# Tuning a nanobody against a Deinococcus transposase

The starting design is a 122-residue nanobody aimed at an IS110 family transposase from Deinococcus; the target sequence may represent just one domain. Every structure and outcome here comes from computer prediction, and none has been tested experimentally.

Target: MLTLGIDIGKRELYVCLQESLEGNRRIVAQRGPISNNAAGLRKLTDWVGKFTGHQPVQVVMEATNVYWENAAWHFHQLNWSVSVVNPAQVKYFARSVLRRGKTDAMDAEIIASFGSVMALRGCLKRLG

Starting nanobody: QVQLVESGGGSVQPGGSLRLSCVVSGYIPSVAAIGWFRQVPGKGLEWVSGIRISTGSTYYADSVKGRFTISQDNAKNTVYLQMNSLKPEDTAMYYCAALTIEKDTGSILFYWGKGTQVTVSS

Residues are numbered sequentially along each chain, without an antibody numbering scheme.

The nanobody sits against a mostly helical surface. Its framework residues Phe37 and Trp47 cover target Gln89 and Phe93, while Leu45 and Trp112 meet target Phe114. In CDR3, binder Leu99 and Phe110 also lean on target Phe93, and the loop's backbone forms hydrogen bonds with target Arg25, Arg100, Glu109 and Ser113. Each mutant is built on and compared with the current lead, initially this design.

## 1. Arg52Asn + Phe110Tyr

Binder Arg52, in CDR2, sits near another positive charge, target Arg99. Binder Phe110 rests against target Val90 and Phe93.

The predicted verdict on binding is strongly unfavorable. The mutant cannot be placed reliably on the target. Asparagine removes a possible repulsion, but tyrosine may push a hydroxyl into a greasy site. Either substitution could be responsible.

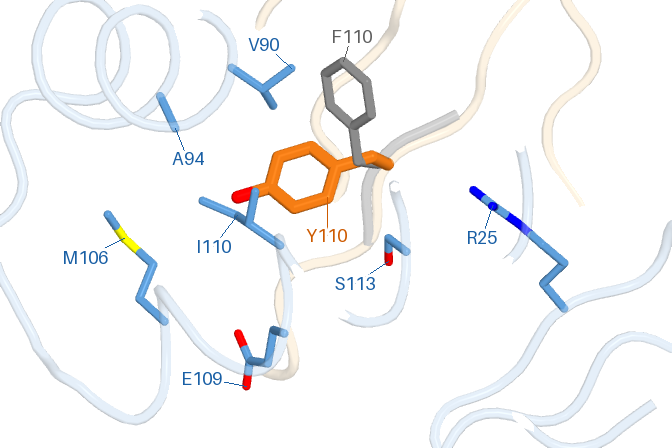
Phe110Tyr overlaid on the earlier pose near target Val90, Ala94 and Ile110, with the old side chain gray, the new one orange and target residues blue. Each close-up shows one of several predicted models, with close polar atoms joined by dashes; the text goes by what most predictions agree on, which may be fewer bonds.

## 2. Arg52Pro + Tyr111Val

Arg52 is again moved out from beside target Arg99, and the binder also gives up CDR3's Tyr111, which lies against target Arg25.

After these substitutions, the binder is expected to lose much of its affinity. No trustworthy pose emerges. Proline could distort CDR2, and valine lacks the flat ring that suits an arginine neighbor.

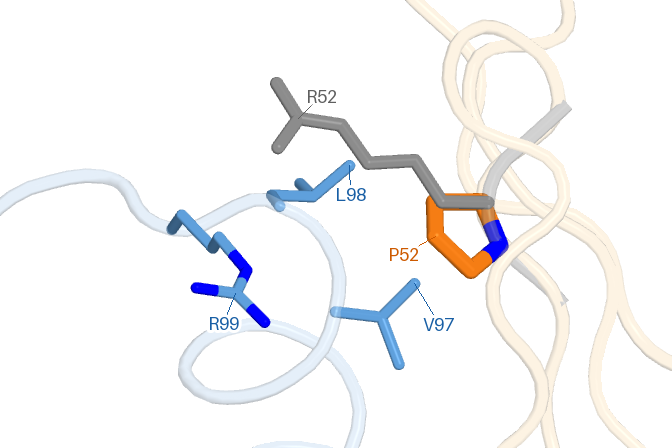
Arg52Pro overlaid on the earlier pose beside target Val97, Leu98 and Arg99.

## 3. Ala33Trp + Arg52Asp

Binder Ala33, in CDR1, touches target Phe93 and Val97. Its partner substitution reverses the charge near target Arg99.

This mutant is classed as sharply affinity-reducing in the prediction, and its placement is uncertain. Aspartate could in principle pair with the target's arginine, but tryptophan may be far too large for a space that held a methyl group.

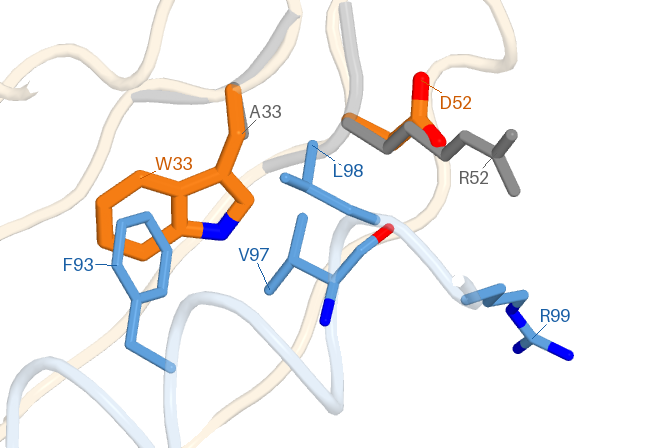
Ala33Trp and Arg52Asp overlaid on the earlier pose near target Phe93, Val97 and Arg99.

## 4. Gly35Thr + Tyr111Pro

Binder Gly35 only grazes target Phe93, while binder Tyr111 lines up against target Arg25.

The computed affinity trails the current lead's by a wide margin. With no dependable pose, the reasons are guesses: threonine may crowd the target's ring, and proline may bend CDR3 right beside its hydrogen-bonded backbone.

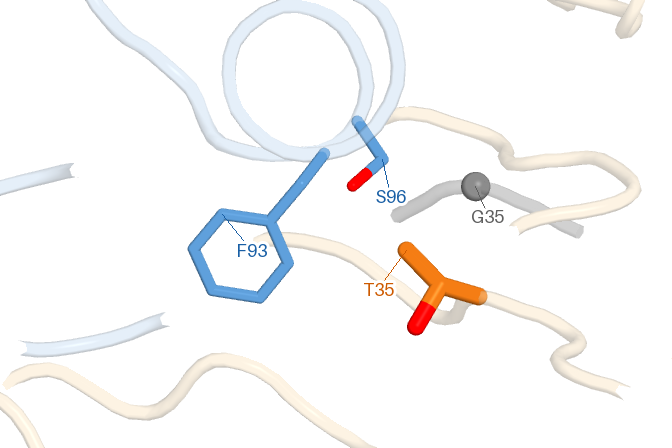
Gly35Thr with target Phe93 and Ser96.

## 5. Arg52Leu + Ser107Arg

Binder Arg52 neighbors target Arg99, and binder Ser107, in CDR3, forms hydrogen bonds with target Gln30 and Glu109.

Engagement with the target likely fades dramatically, and the model finds no convincing arrangement. Arginine may not fit where the small serine did. Easing the apparent charge clash at binder position 52 has yet to pay off, though always in company with another substitution.

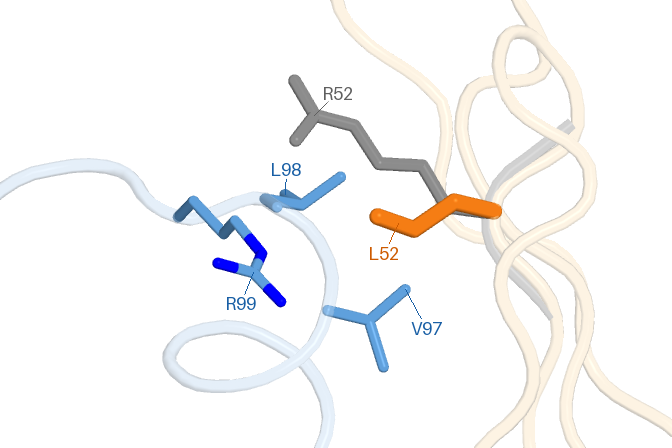
Arg52Leu overlaid on the earlier pose beside target Val97, Leu98 and Arg99.

## 6. Ala33Gly + Phe110Leu

Both original binder residues touch target Phe93, with Ala33 also reaching target Val97 and Phe110 reaching target Val90.

Modeling suggests that the binder gains affinity, and this mutant becomes the current lead. Binder Gly33 only brushes its old neighbors. Binder Leu110 keeps the Val90 contact and the backbone hydrogen bonds to target Arg25 and Ser113, but now meets target Phe114 in place of Phe93.

Meanwhile, binder Arg52 and Tyr59 pick up hydrogen bonds to the backbone of target Ser96. Smaller residues around target Phe93 may let the nanobody settle more comfortably, although the credit cannot be divided between them.

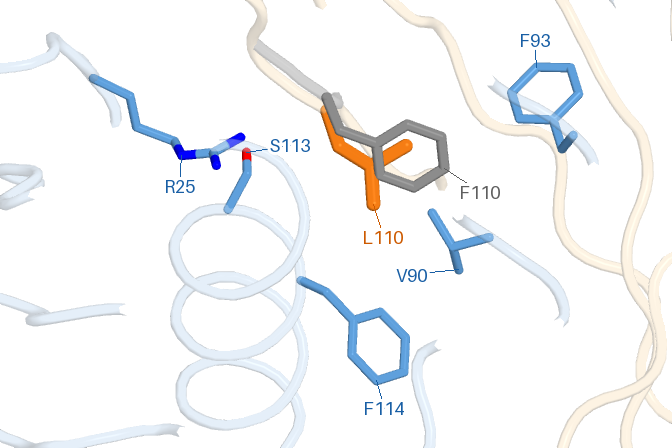
Phe110Leu among target Val90, Phe93, Ser113 and Phe114.

## 7. Tyr59Gln + Ser107Val

In the new lead, binder Tyr59 both rests on target Ser96 and hydrogen-bonds to its backbone. Binder Ser107 lightly contacts target Ile27, Gln30 and Glu109.

The binding prediction is decidedly unfavorable, and the pose is unresolved. Glutamine can hydrogen-bond but may not match tyrosine's reach and flat surface. Valine may also sit poorly beside the target's polar residues.

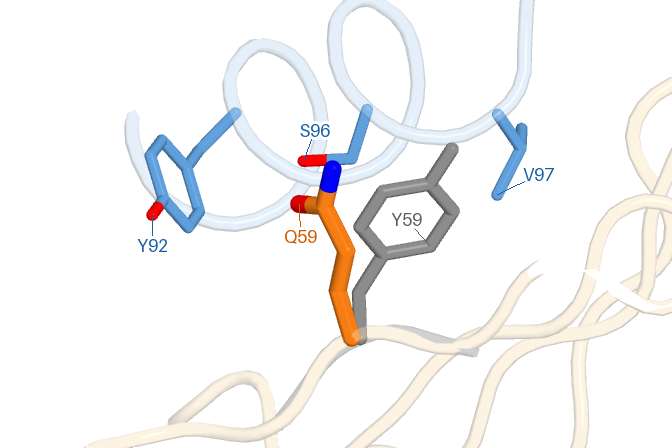
Tyr59Gln overlaid on the earlier pose near target Tyr92, Ser96 and Val97.

## 8. Leu99Arg + Leu110Phe

Binder Leu99 nestles against target Phe93 and Ala94, and binder Leu110 against target Val90 and Phe114.

With this pair, the binder shows a large predicted loss of affinity and has no reliable placement. Burying arginine's charge on a hydrophobic patch is a plausible cause, and the returning phenylalanine may add crowding.

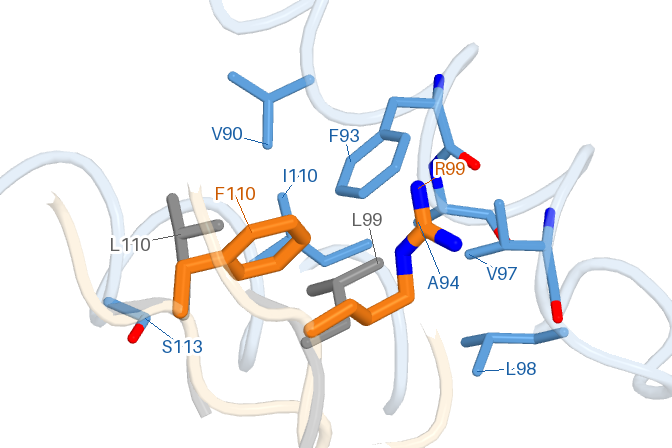
Leu99Arg and Leu110Phe overlaid on the earlier pose near target Val90, Phe93 and Ala94.

## 9. Ile34Lys + Leu109Phe

Binder Ile34, in CDR1, makes only glancing contact with target Phe93. Binder Leu109, in CDR3, touches target Ile27.

The prediction puts this mutant in the affinity-enhancing class, so both substitutions join the current lead. Binder Phe109 spreads across target Gln18, Arg25, Arg26 and Ile27, while binder Gln1 lets go of target Asn24 and Arg25. The broad ring probably covers these strand residues better than leucine does. Binder Lys34 remains marginal to the interface, so its contacts explain little, but a contribution cannot be excluded.

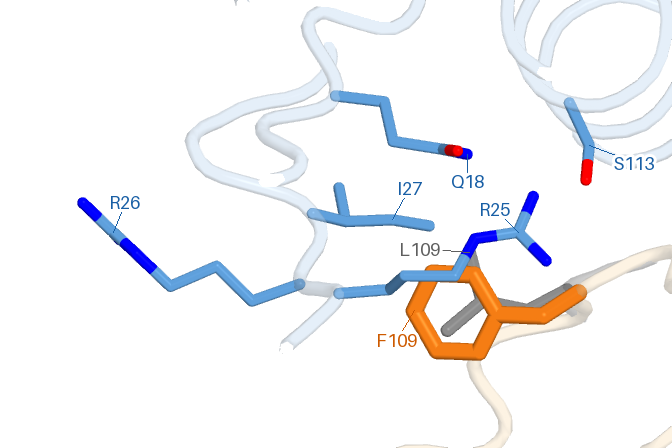
Leu109Phe against target Gln18, Arg25, Arg26 and Ile27.

## 10. Ala32Leu + Phe109Leu

Binder Ala32 skims target Val97 and Leu98, and binder Phe109 covers the target strand patch around Ile27.

The modeled affinity falls far short of the current lead's. No credible pose is found. Losing the ring could matter, but earlier designs dock with leucine there, so added bulk in CDR1 is also a suspect.

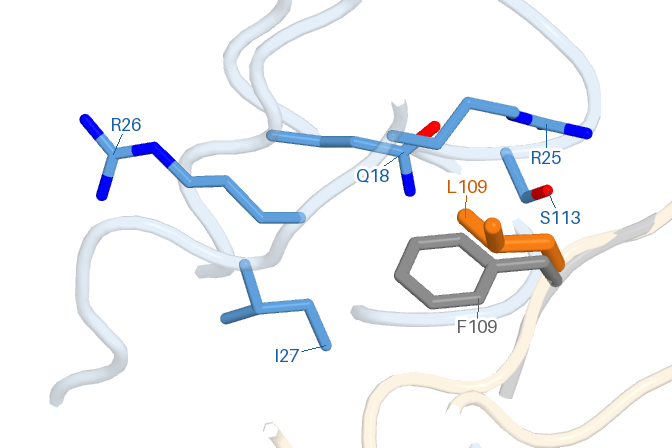
Phe109Leu overlaid on the earlier pose near target Gln18, Arg25 and Ile27.

## 11. Ser54Leu + Tyr111Val

Binder Ser54, in CDR2, sits at the fringe of target Arg99. Binder Tyr111 still rests on target Arg25.

This variant's hold on the target likely weakens greatly, and its position is unclear. Valine again takes away the ring beside Arg25, while leucine brings a greasy group near a charged one.

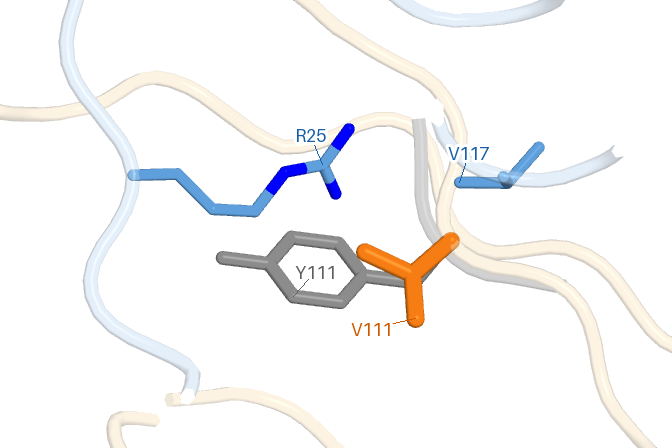
Tyr111Val overlaid on the earlier pose near target Arg25 and Val117.

## 12. Phe109Trp + Tyr111Leu

Both of the binder's original rings here touch target Arg25, with Phe109 extending to target Gln18, Arg26 and Ile27.

Modeling suggests a steep drop in affinity and offers no firm pose. Tryptophan may outgrow the patch, and leucine may be a poor stand-in for tyrosine's flat, polar-tipped side chain.

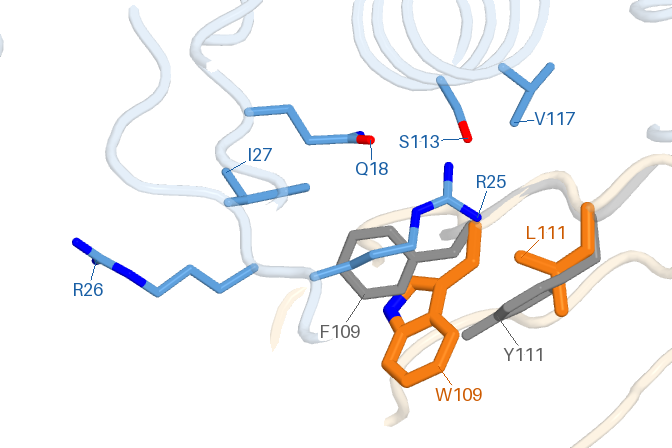
Phe109Trp and Tyr111Leu overlaid on the earlier pose near target Gln18, Arg25 and Ile27.

## 13. Phe109Tyr + Tyr111Phe

The same binder rings, both in contact with target Arg25, stay aromatic while a hydroxyl moves from one to the other.

The computed verdict is heavily unfavorable. Binder Tyr109 keeps the strand contacts and adds a hydrogen bond to the backbone of target Ile27, but binder Phe111 largely slips off Arg25. That slip may matter, or the new bond may not repay the cost of stripping water from the hydroxyl. An extra hydrogen bond does not guarantee a better design.

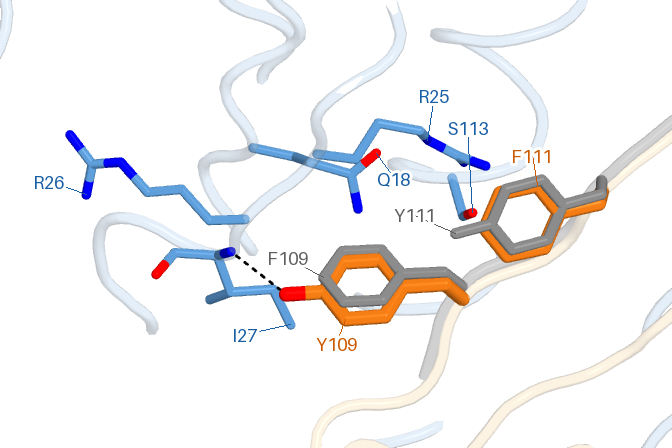
Phe109Tyr and Tyr111Phe with target Gln18, Arg25, Arg26 and Ile27.

## 14. Phe109Leu + Leu110Phe

Binder Phe109 lies across the target's strands, and binder Leu110 contacts target Val90 and Phe114. This swap restores both starting residues.

The binder is predicted to give up a great deal of affinity. Binder Leu109 retains only target Arg25, and binder Phe110 trades target Phe114 for Phe93. Binder Ile108 loses its backbone hydrogen bond to target Glu109, though it still touches that residue, and binder Trp47 leaves target Tyr92. The order of ring and leucine seems to influence how the whole nanobody sits.

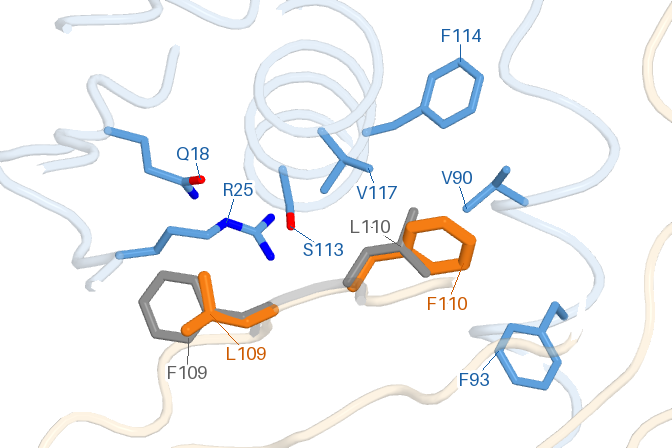
Phe109Leu and Leu110Phe near target Arg25, Val90, Phe93 and Phe114.

## 15. Lys34Arg + Leu110Phe

Binder Lys34 is only loosely in touch with target Phe93, while binder Leu110 sits against target Val90 and Phe114.

This mutant is predicted to be affinity-reducing, by a plain rather than drastic margin. Binder Arg34 stays peripheral. Binder Phe110 touches target Val90, Phe93, Ser113 and Phe114, and binder Trp112 gains a backbone hydrogen bond to target Arg121. These richer contacts do not explain the loss; a strained fit or the arginine could be responsible.

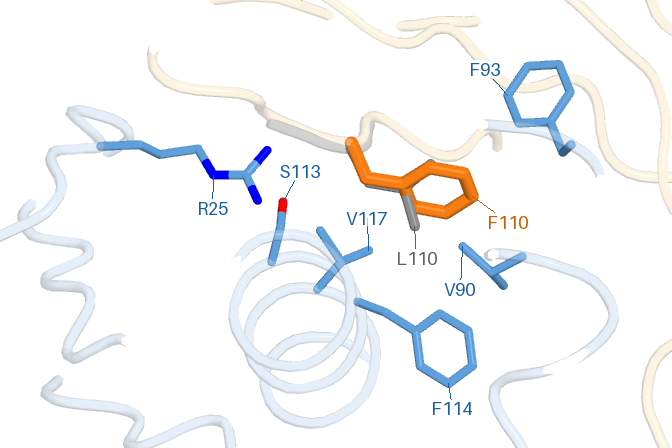
Leu110Phe among target Val90, Phe93, Ser113 and Phe114.

## What this target wants

The best design is mutant 9, carrying Ala33Gly + Ile34Lys + Leu109Phe + Phe110Leu. Its predicted binding is far better than the starting design's, and its interface is modeled with confidence.

Final nanobody: QVQLVESGGGSVQPGGSLRLSCVVSGYIPSVAGKGWFRQVPGKGLEWVSGIRISTGSTYYADSVKGRFTISQDNAKNTVYLQMNSLKPEDTAMYYCAALTIEKDTGSIFLYWGKGTQVTVSS

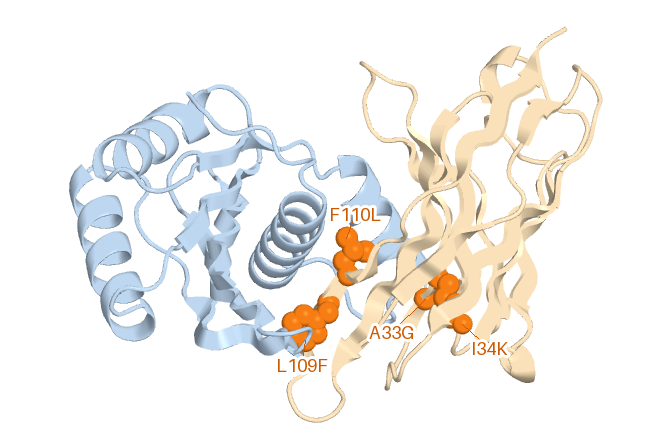
The final complex, with the target pale blue, the binder pale orange and side chains that differ from the start as orange spheres.

The predictions favor hydrophobic cover for the target's helical face around Val90, Phe93 and Phe114, supplied by binder Phe37, Leu45, Trp47, Leu99 and Leu110. On the target's strands, they favor binder Phe109 across Gln18, Arg25, Arg26 and Ile27, with binder Tyr111 against Arg25. Backbone hydrogen bonds from binder Gly106, Ile108 and Leu110 anchor CDR3, and binder Arg52 and Tyr59 hold the edge at target Ser96.

Since every substitution comes paired, single-position preferences remain inferences. On the binder, the predictions favor small residues at 32, 33, 35, 54 and 107, and leucine over an aromatic ring at 110. They argue against a charge at 99, anything larger than phenylalanine at 109, and replacing Tyr111 or Arg52, however awkward that arginine's charge first looks.